The target was a DUF1474 family protein from the Terrabacteria group.

Target sequence: MITKLNDSDFTLNCLRDDVLFELEVIKGKIDDVLTMHVWFGDEMFNQRKLENKEELMRYAYGYNESRIQHEHTTDLLTVYLDQLSDIIKELDEGIKKIDRAHDEIGNGQHNDEQ

Starting minibinder sequence: RRRRRRRRRRRRYDNEARRIQVRHIRERIRALIEEAIELLEEGDDDNRPILEFLLQRLEGLLRRFFAILRRAGMSFDEAFRLRRAVDSLRARV

The predicted pose of the binder on its target:
Amino acid sequence: MITKLNDSDFTLNCLRDDVLFELEVIKGKIDDVLTMHVWFGDEMFNQRKLENKEELMRYAYGYNESRIQHEHTTDLLTVYLDQLSDIIKELDEGIKKIDRAHDEIGNGQHNDEQ
Amino acid sequence: RRRRRRRRRRRRYDNEARRIQVRHIRERIRALIEEAIELLEEGDDDNRPILEFLLQRLEGLLRRFFAILRRAGMSFDEAFRLRRAVDSLRARV
Repeated sequence: MITKLNDSDFTLNCLRDDVLFELEVIKGKIDDVLTMHVWFGDEMFNQRKLENKEELMRYAYGYNESRIQHEHTTDLLTVYLDQLSDIIKELDEGIKKIDRAHDEIGNGQHNDEQ
Repeated sequence: RRRRRRRRRRRRYDNEARRIQVRHIRERIRALIEEAIELLEEGDDDNRPILEFLLQRLEGLLRRFFAILRRAGMSFDEAFRLRRAVDSLRARV
């Protein structure tokens, strides 16, 4: 019983001190990707119309670079979403440990039913 | 310890993001160089404003590439080769 309470306290401290920190870090990285994408939009879509040959040709010869920039944004979001998924799994596992510890305390006085 | 595993995991993701960044800026530089070469091979002086635009963009991308490589502690060999290619293109304009 005391060992299970100590494990629950340790798990809660990890959630507060470490998992929350990891969430703040990944949020910051996703904010950076959004900022990059906003700047991409400001650079590429700063006109309502392309009005002359030079403007049209600039977009034509810049097309492949812009396509690669889009892939960059997508690839980074994929990496960061995978990282976020790992953090969420760790949070879920921590909550389950706390729930099991509480269930065992409540059941210890009557019957162990799990 | 769990903190050591979290640091290893974070480092792994940071390394992957860095590789993605290097790959994509390299590809962007190469894409613009290819477009500039195509315009030069057409031989039409009317392409000069577009060529100047592409060269200006390439200068910005090269600055970014050097900064990324410096921050990552990576070799500059490819960046210098791309620098020389851009210098060669500018001399032809």

All structures and effects described here were predicted by a structural model and, while plausible, have not been checked by experiment.

The first variant, A31E, was predicted to be very harmful. In the starting design, Ala31 on the binder's first helix rested against target Asn64. With glutamate there, the binder could not be placed reliably, so there were no new contacts to compare. A longer side chain may not have fitted, and its charge may have been unwelcome near target Glu65. The starting design remained the parent.

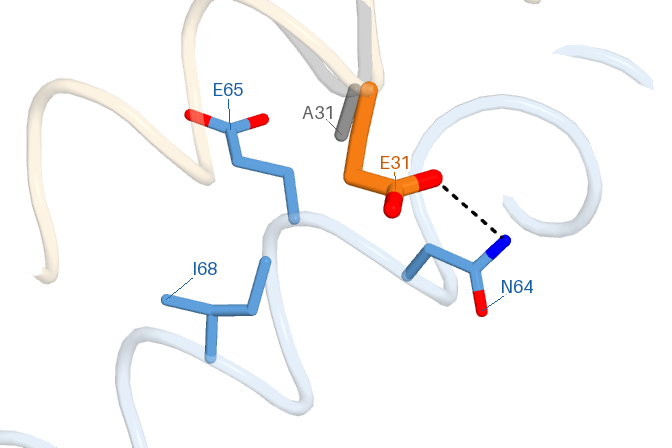
A31E beside target Asn64, Glu65 and Ile68, with the old side chain in gray, the new one in orange and target residues in blue. The close-ups each come from a single predicted structure, whose polar contacts are dashed; some don't hold up in repeat predictions, and the text doesn't count them.

D14A and I20A, made together on the first helix, were also predicted to be very harmful. The parent's Asp14 formed a salt bridge with target Lys29, and its Ile20 lay against target Asp75 and Leu76. The double alanine variant had no dependable binding arrangement. Removing both a charge pair and a hydrophobic contact plausibly cost too much, but the damage could not be divided between the substitutions. Neither was kept.

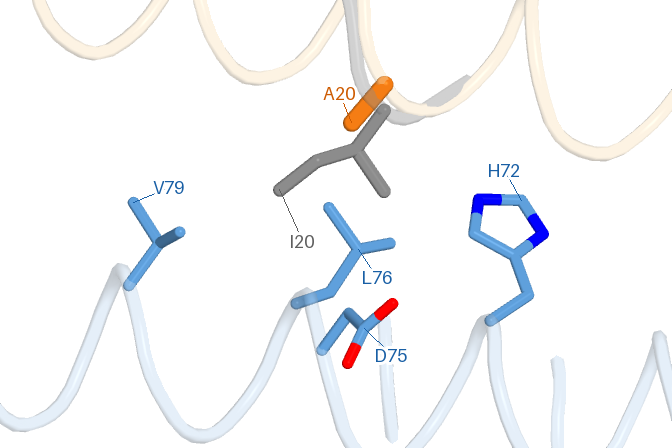
I20A, with the variant laid onto the parent's pose, near target His72, Asp75, Leu76 and Val79.

On the second helix, L61F was predicted to be harmful. Binder Leu61 only grazed target Glu65, whereas phenylalanine packed against it. Binder Arg57 stopped packing on that same glutamate, and binder Glu27 no longer sat near the like charge of target Glu71. The ring may have crowded an acidic residue better served by arginine, and leucine was retained.

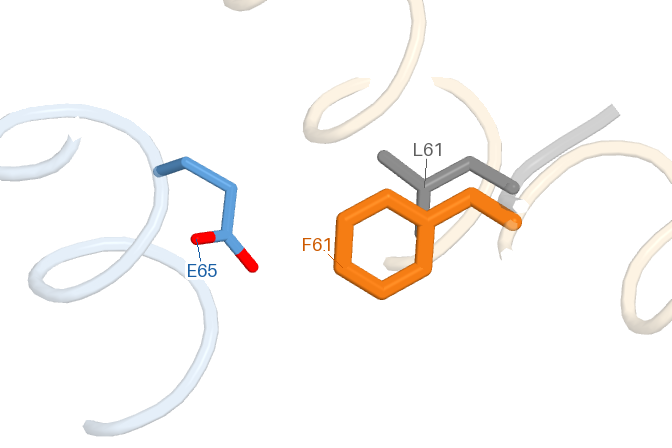
L61F and target Glu65.

R48V was predicted to be harmless, with no gain either. Neither arginine nor valine at this second-helix position made a lasting contact with the target, which probably explained why a change of both charge and shape mattered so little. Binder Ala31 lost its contact with target Asn64 at no evident cost. The parent was unchanged.

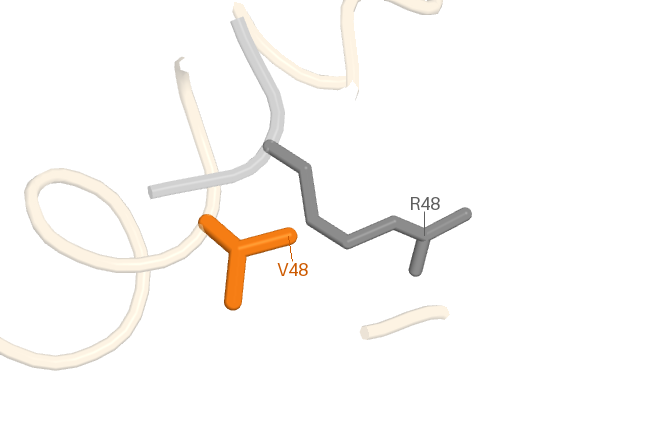
R48V, with no target residue close enough to be drawn.

The prediction for R6N, near the start of the first helix, was likewise neutral. Binder Arg6 had packed against target Asp18 and Glu90 and formed salt bridges with both, while asparagine offered only a hydrogen bond to Glu90. Elsewhere, binder Glu42 gained a hydrogen bond to target Tyr61, and binder Arg2 was no longer close to the positive charge of target Lys97. These shifts may have offset the loss, or the salt bridges may have been worth little, as is common for charge pairs exposed to water. Arg6 stayed.

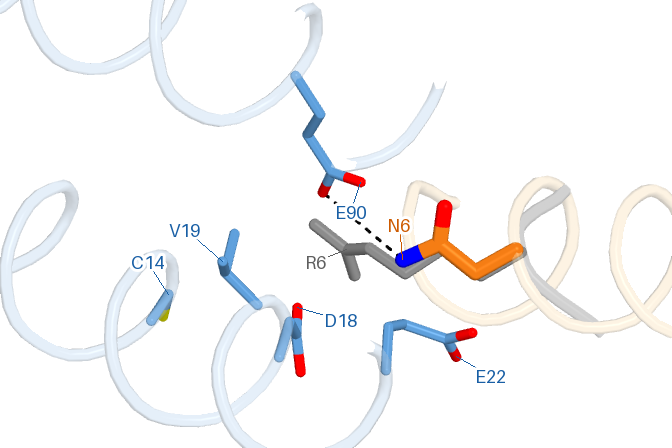
R6N among target Cys14, Asp18, Val19, Glu22 and Glu90.

E35F was predicted to be severely harmful. Glu35, toward the far end of the binder's first helix, leaned on target Tyr61, and the phenylalanine variant yielded no trustworthy complex. Aromatic rings can pair well, but only with suitable space and orientation, and a rigid ring may have been too bulky here. The substitution was dropped.

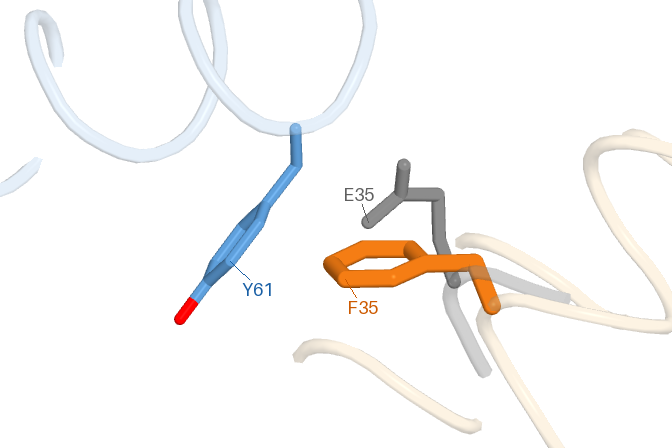
E35F next to target Tyr61.

P49S was predicted to be helpful. Pro49, early in the binder's second helix, had only brushed target Glu54, whereas serine hydrogen-bonded to target Glu54 and Arg58. A small hydroxyl group that can both donate and accept hydrogen bonds probably suited this charged patch better than proline's ring. Binder Arg3 lost its salt bridge with target Asp18, and binder Glu42 gained a hydrogen bond to target Tyr61, although that bond had also appeared with R6N without a net benefit. This variant became the parent.

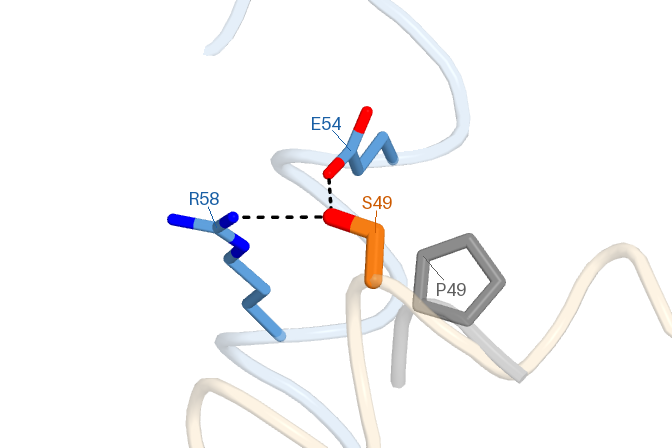
P49S with target Glu54 and Arg58.

On the new parent, A31L was predicted to be harmful. Leucine reached target Ile68 in place of alanine's contact with target Asn64. Binder Arg28 stopped packing against target Gln69, binder Leu32 came off target Glu65, and binder Glu42 lost its hydrogen bond to target Tyr61. Taken with A31E, this suggested that the first helix ran too close to the target here to accept a larger side chain, whether charged or hydrophobic. Ala31 was kept.

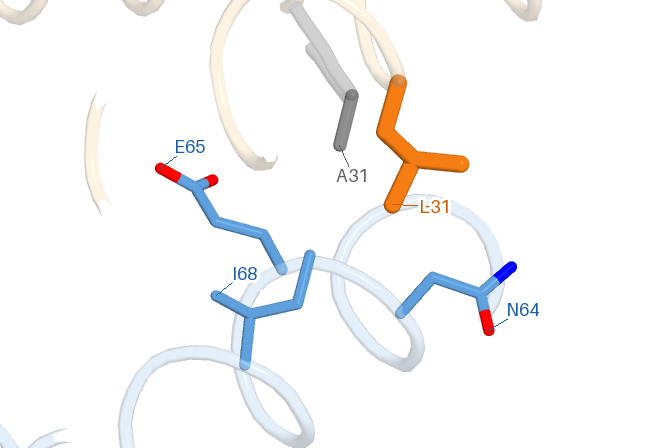
A31L beside target Asn64, Glu65 and Ile68.

The second-helix substitution F53W was predicted to be helpful. Binder Phe53 lay against target Arg58, and tryptophan held that contact while extending onto target Gly62. Glycine leaves an opening on a helix surface, which the broader indole ring plausibly covered while still resting on the arginine. Binder Ser49 gave up its hydrogen bond to Arg58, so that bond appeared dispensable. F53W was carried forward with P49S as the new parent.

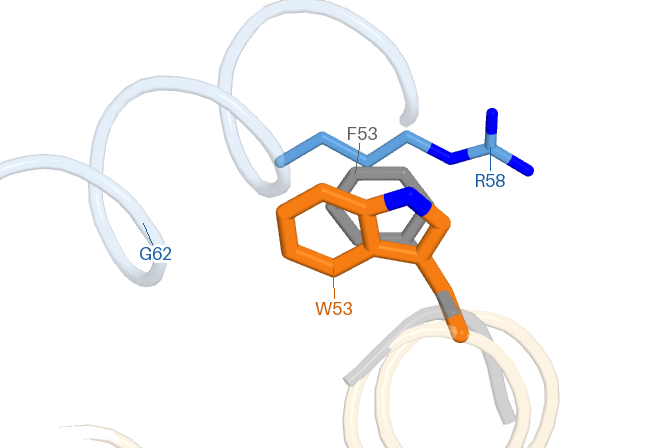
F53W with target Arg58 and Gly62.

N47S was predicted to make no real difference. Asn47, on the binder's second helix, was only in glancing contact with target Met57, and serine made no steady contact at all. The position seemed too peripheral for a swap between small polar residues to matter, and the substitution was not adopted.

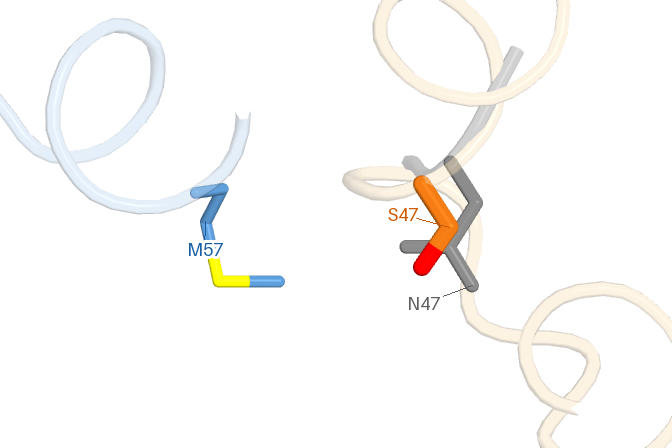
N47S near target Met57.

E35A came out as harmless in the prediction, though no better than the parent. Alanine packed against target Tyr61 as glutamate had, while binder Ile50 lost contact with target Arg58 and Tyr61. The glutamate's charge therefore seemed unnecessary, and the contrast with E35F suggested that the position tolerated trimming far better than added bulk. The parent kept Glu35.

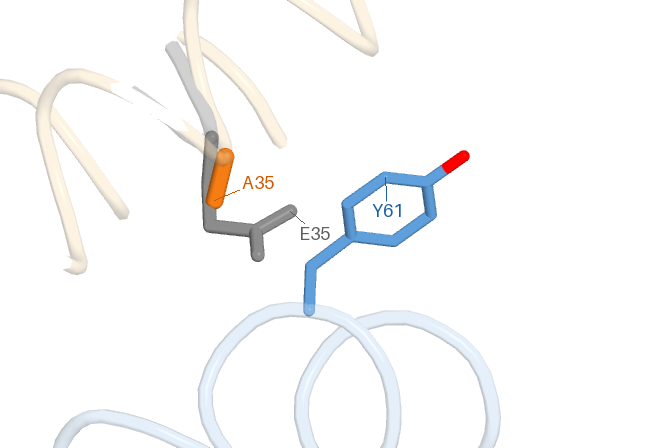
E35A next to target Tyr61.

I20F was predicted to be strongly harmful. Binder Ile20 sat on target Asp75 and Leu76, whereas phenylalanine touched Asp75 and Val79 and no longer engaged Leu76. One turn along the first helix, binder His24 also lost contact with target Glu71. Hydrophobicity alone was apparently insufficient: the compact, branched isoleucine probably fitted against Leu76 in a way that a large flat ring could not. The variant was set aside.

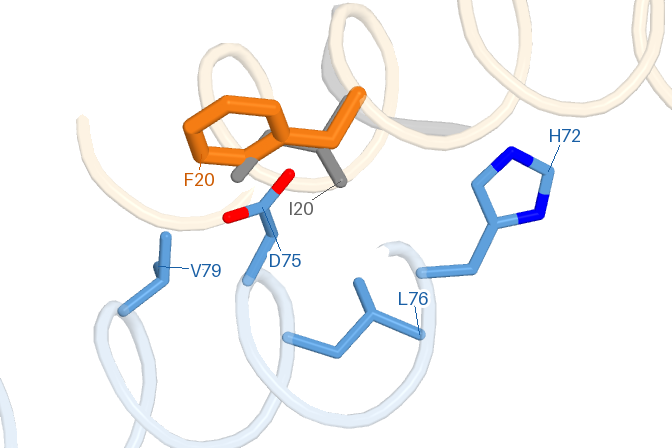
I20F among target His72, Asp75, Leu76 and Val79.

For H24N, the predicted effect was neutral. Binder His24 had packed against target Ile68, Glu71 and His72 and hydrogen-bonded to target Asp75. Asparagine kept the packing on His72 and formed hydrogen bonds with that residue and with the backbone of Ile68, while binder Arg57 gained packing on target Glu65. One set of polar contacts seemed to have replaced another of similar worth. His24 remained in the parent.

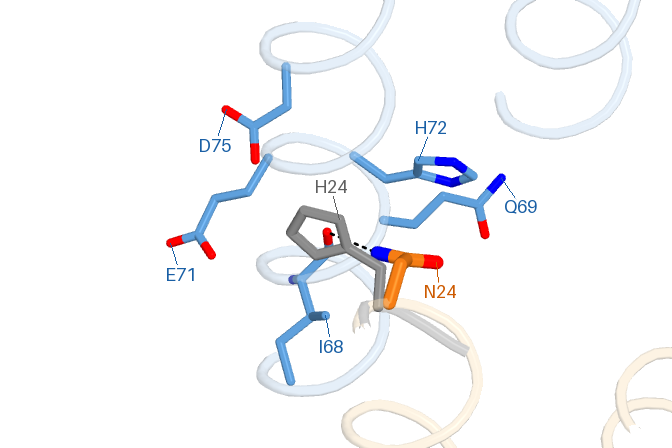
H24N surrounded by target Ile68, Gln69, Glu71, His72 and Asp75.

Y13H was predicted to be harmful. Tyr13, on the binder's first helix, lay across target Asp82, Gln83 and Asp86, with hydrogen bonds to Asp86 and the backbone of Asp82. Histidine packed against target Val79 and Gln83 and made neither bond. The shorter side chain probably lacked the reach to serve this acidic patch as the tyrosine ring and hydroxyl did, and Tyr13 was retained.

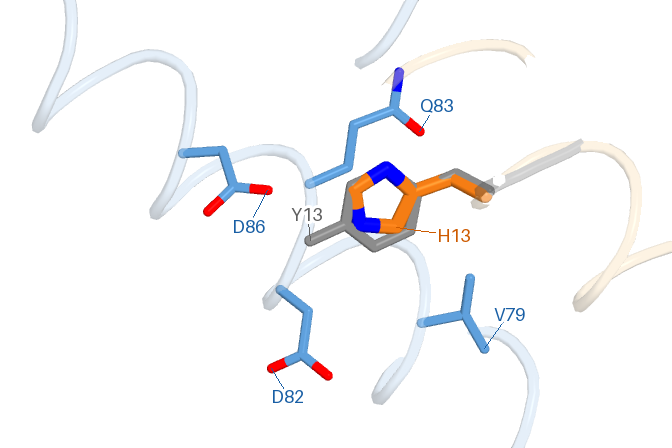
Y13H with target Val79, Asp82, Gln83 and Asp86.

A turn further along, A17P was predicted to be very harmful. Binder Ala17 rested on target Tyr80, and proline touched both Tyr80 and Val79. Earlier in the helix, however, binder Arg6 lost its packing and salt bridge with target Glu90, and binder Arg9 came away from target Asp86. Proline cannot donate the backbone hydrogen bond that a helix needs, so it likely bent or loosened this stretch, outweighing the added local contact. The parent stayed as it was.

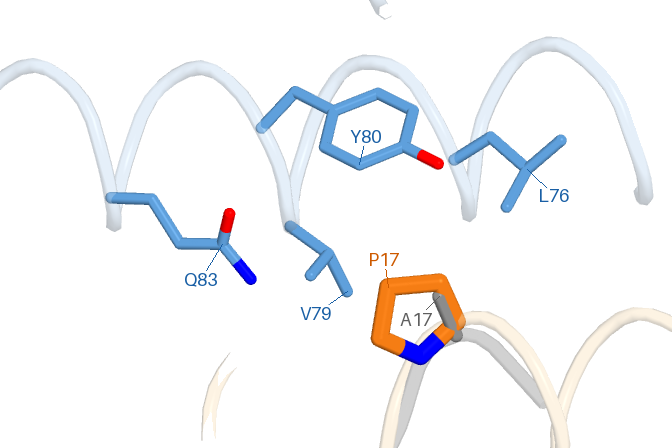
A17P near target Leu76, Val79, Tyr80 and Gln83.

The variant combining I20T and E42V was predicted to be harmful. Binder Thr20 kept isoleucine's contact with target Leu76 but lost the one with target Asp75. Binder Glu42 only skimmed target Tyr61 in this parent, and valine had no persistent contact. Threonine may have filled its site less well, and valine, which favors helices less than glutamate does, may have weakened the end of the first helix. Neither substitution was tested alone, so the cause remained open, and both were discarded.

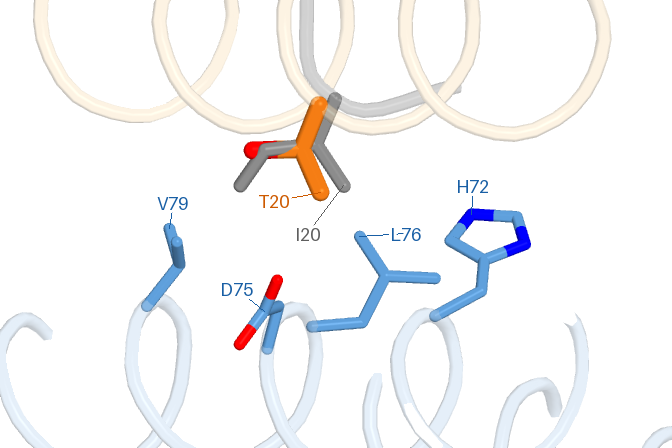
I20T among target His72, Asp75, Leu76 and Val79.

Q21H and E35A together were predicted to be helpful. Binder Gln21 had scarcely reached target His72, whereas histidine hydrogen-bonded to it and packed against target Leu76. Neighbors on the first helix also closed in on His72, with binder Ile25 packing against it and binder Arg28 adding a hydrogen bond. Binder Ala35 preserved glutamate's contact with target Tyr61, while binder Ile50 lost its own. Since E35A alone had been neutral on the same parent, the gain probably came from Q21H, whose ring offered both a polar group and a packing surface, although cooperation between the substitutions could not be excluded. Both were kept.

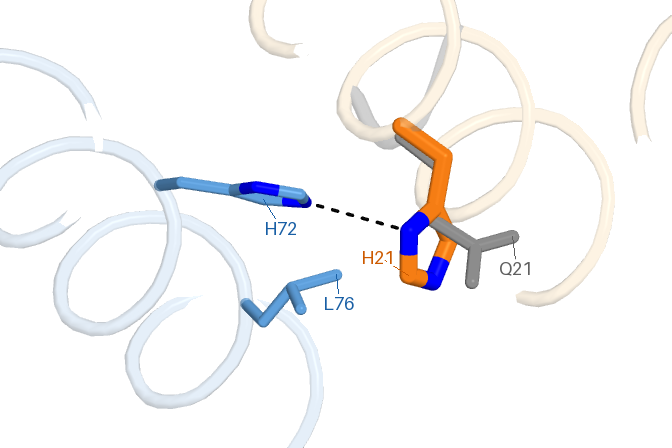
Q21H with target His72 and Leu76.

That variant, carrying Q21H, E35A, P49S and F53W, was the best design overall. It was predicted to be far better than the starting design, and its interface was modelled with confidence.

Final sequence: RRRRRRRRRRRRYDNEARRIHVRHIRERIRALIEAAIELLEEGDDDNRSILEWLLQRLEGLLRRFFAILRRAGMSFDEAFRLRRAVDSLRARV

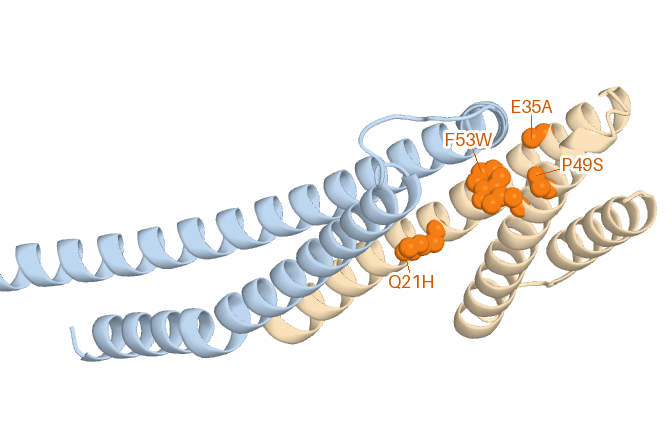
The whole final complex, with the target in pale blue, the binder in pale orange and the side chains that differ from the start as orange spheres.

Overall, the predictions favored a binder whose long first helix lay closely along the target from Tyr61 to Glu90. At its center, they favored binder Tyr13 for hydrogen bonding at target Asp82 and Asp86, a helix-friendly Ala17 against target Tyr80, and a branched hydrophobic Ile20 against target Asp75, Leu76 and Val79. Around target His72 they favored polar side chains that could also pack: histidine at binder position 21 and either histidine or asparagine at 24. Further along, alanine suited binder position 31, and alanine or glutamate suited 35. On the second helix, the preferences were a small hydrogen-bonding Ser49 at target Glu54 and a broad aromatic Trp53 over target Arg58 and Gly62. Binder arginines paired with acidic target residues along the interface, but most of these pairs went untested, and Arg6 was replaceable. Binder positions 47 and 48 were indifferent to the substitutions tried.

The predictions disfavored larger side chains at binder position 31, phenylalanine at 20, 35 or 61, histidine in place of Tyr13, and proline in the middle of the first helix. Shrinking Ile20 also looked unfavorable, though it was only tried alongside other substitutions. The predicted gains came mainly from improving light contacts and extending an existing aromatic one, while leaving the closely fitted positions intact.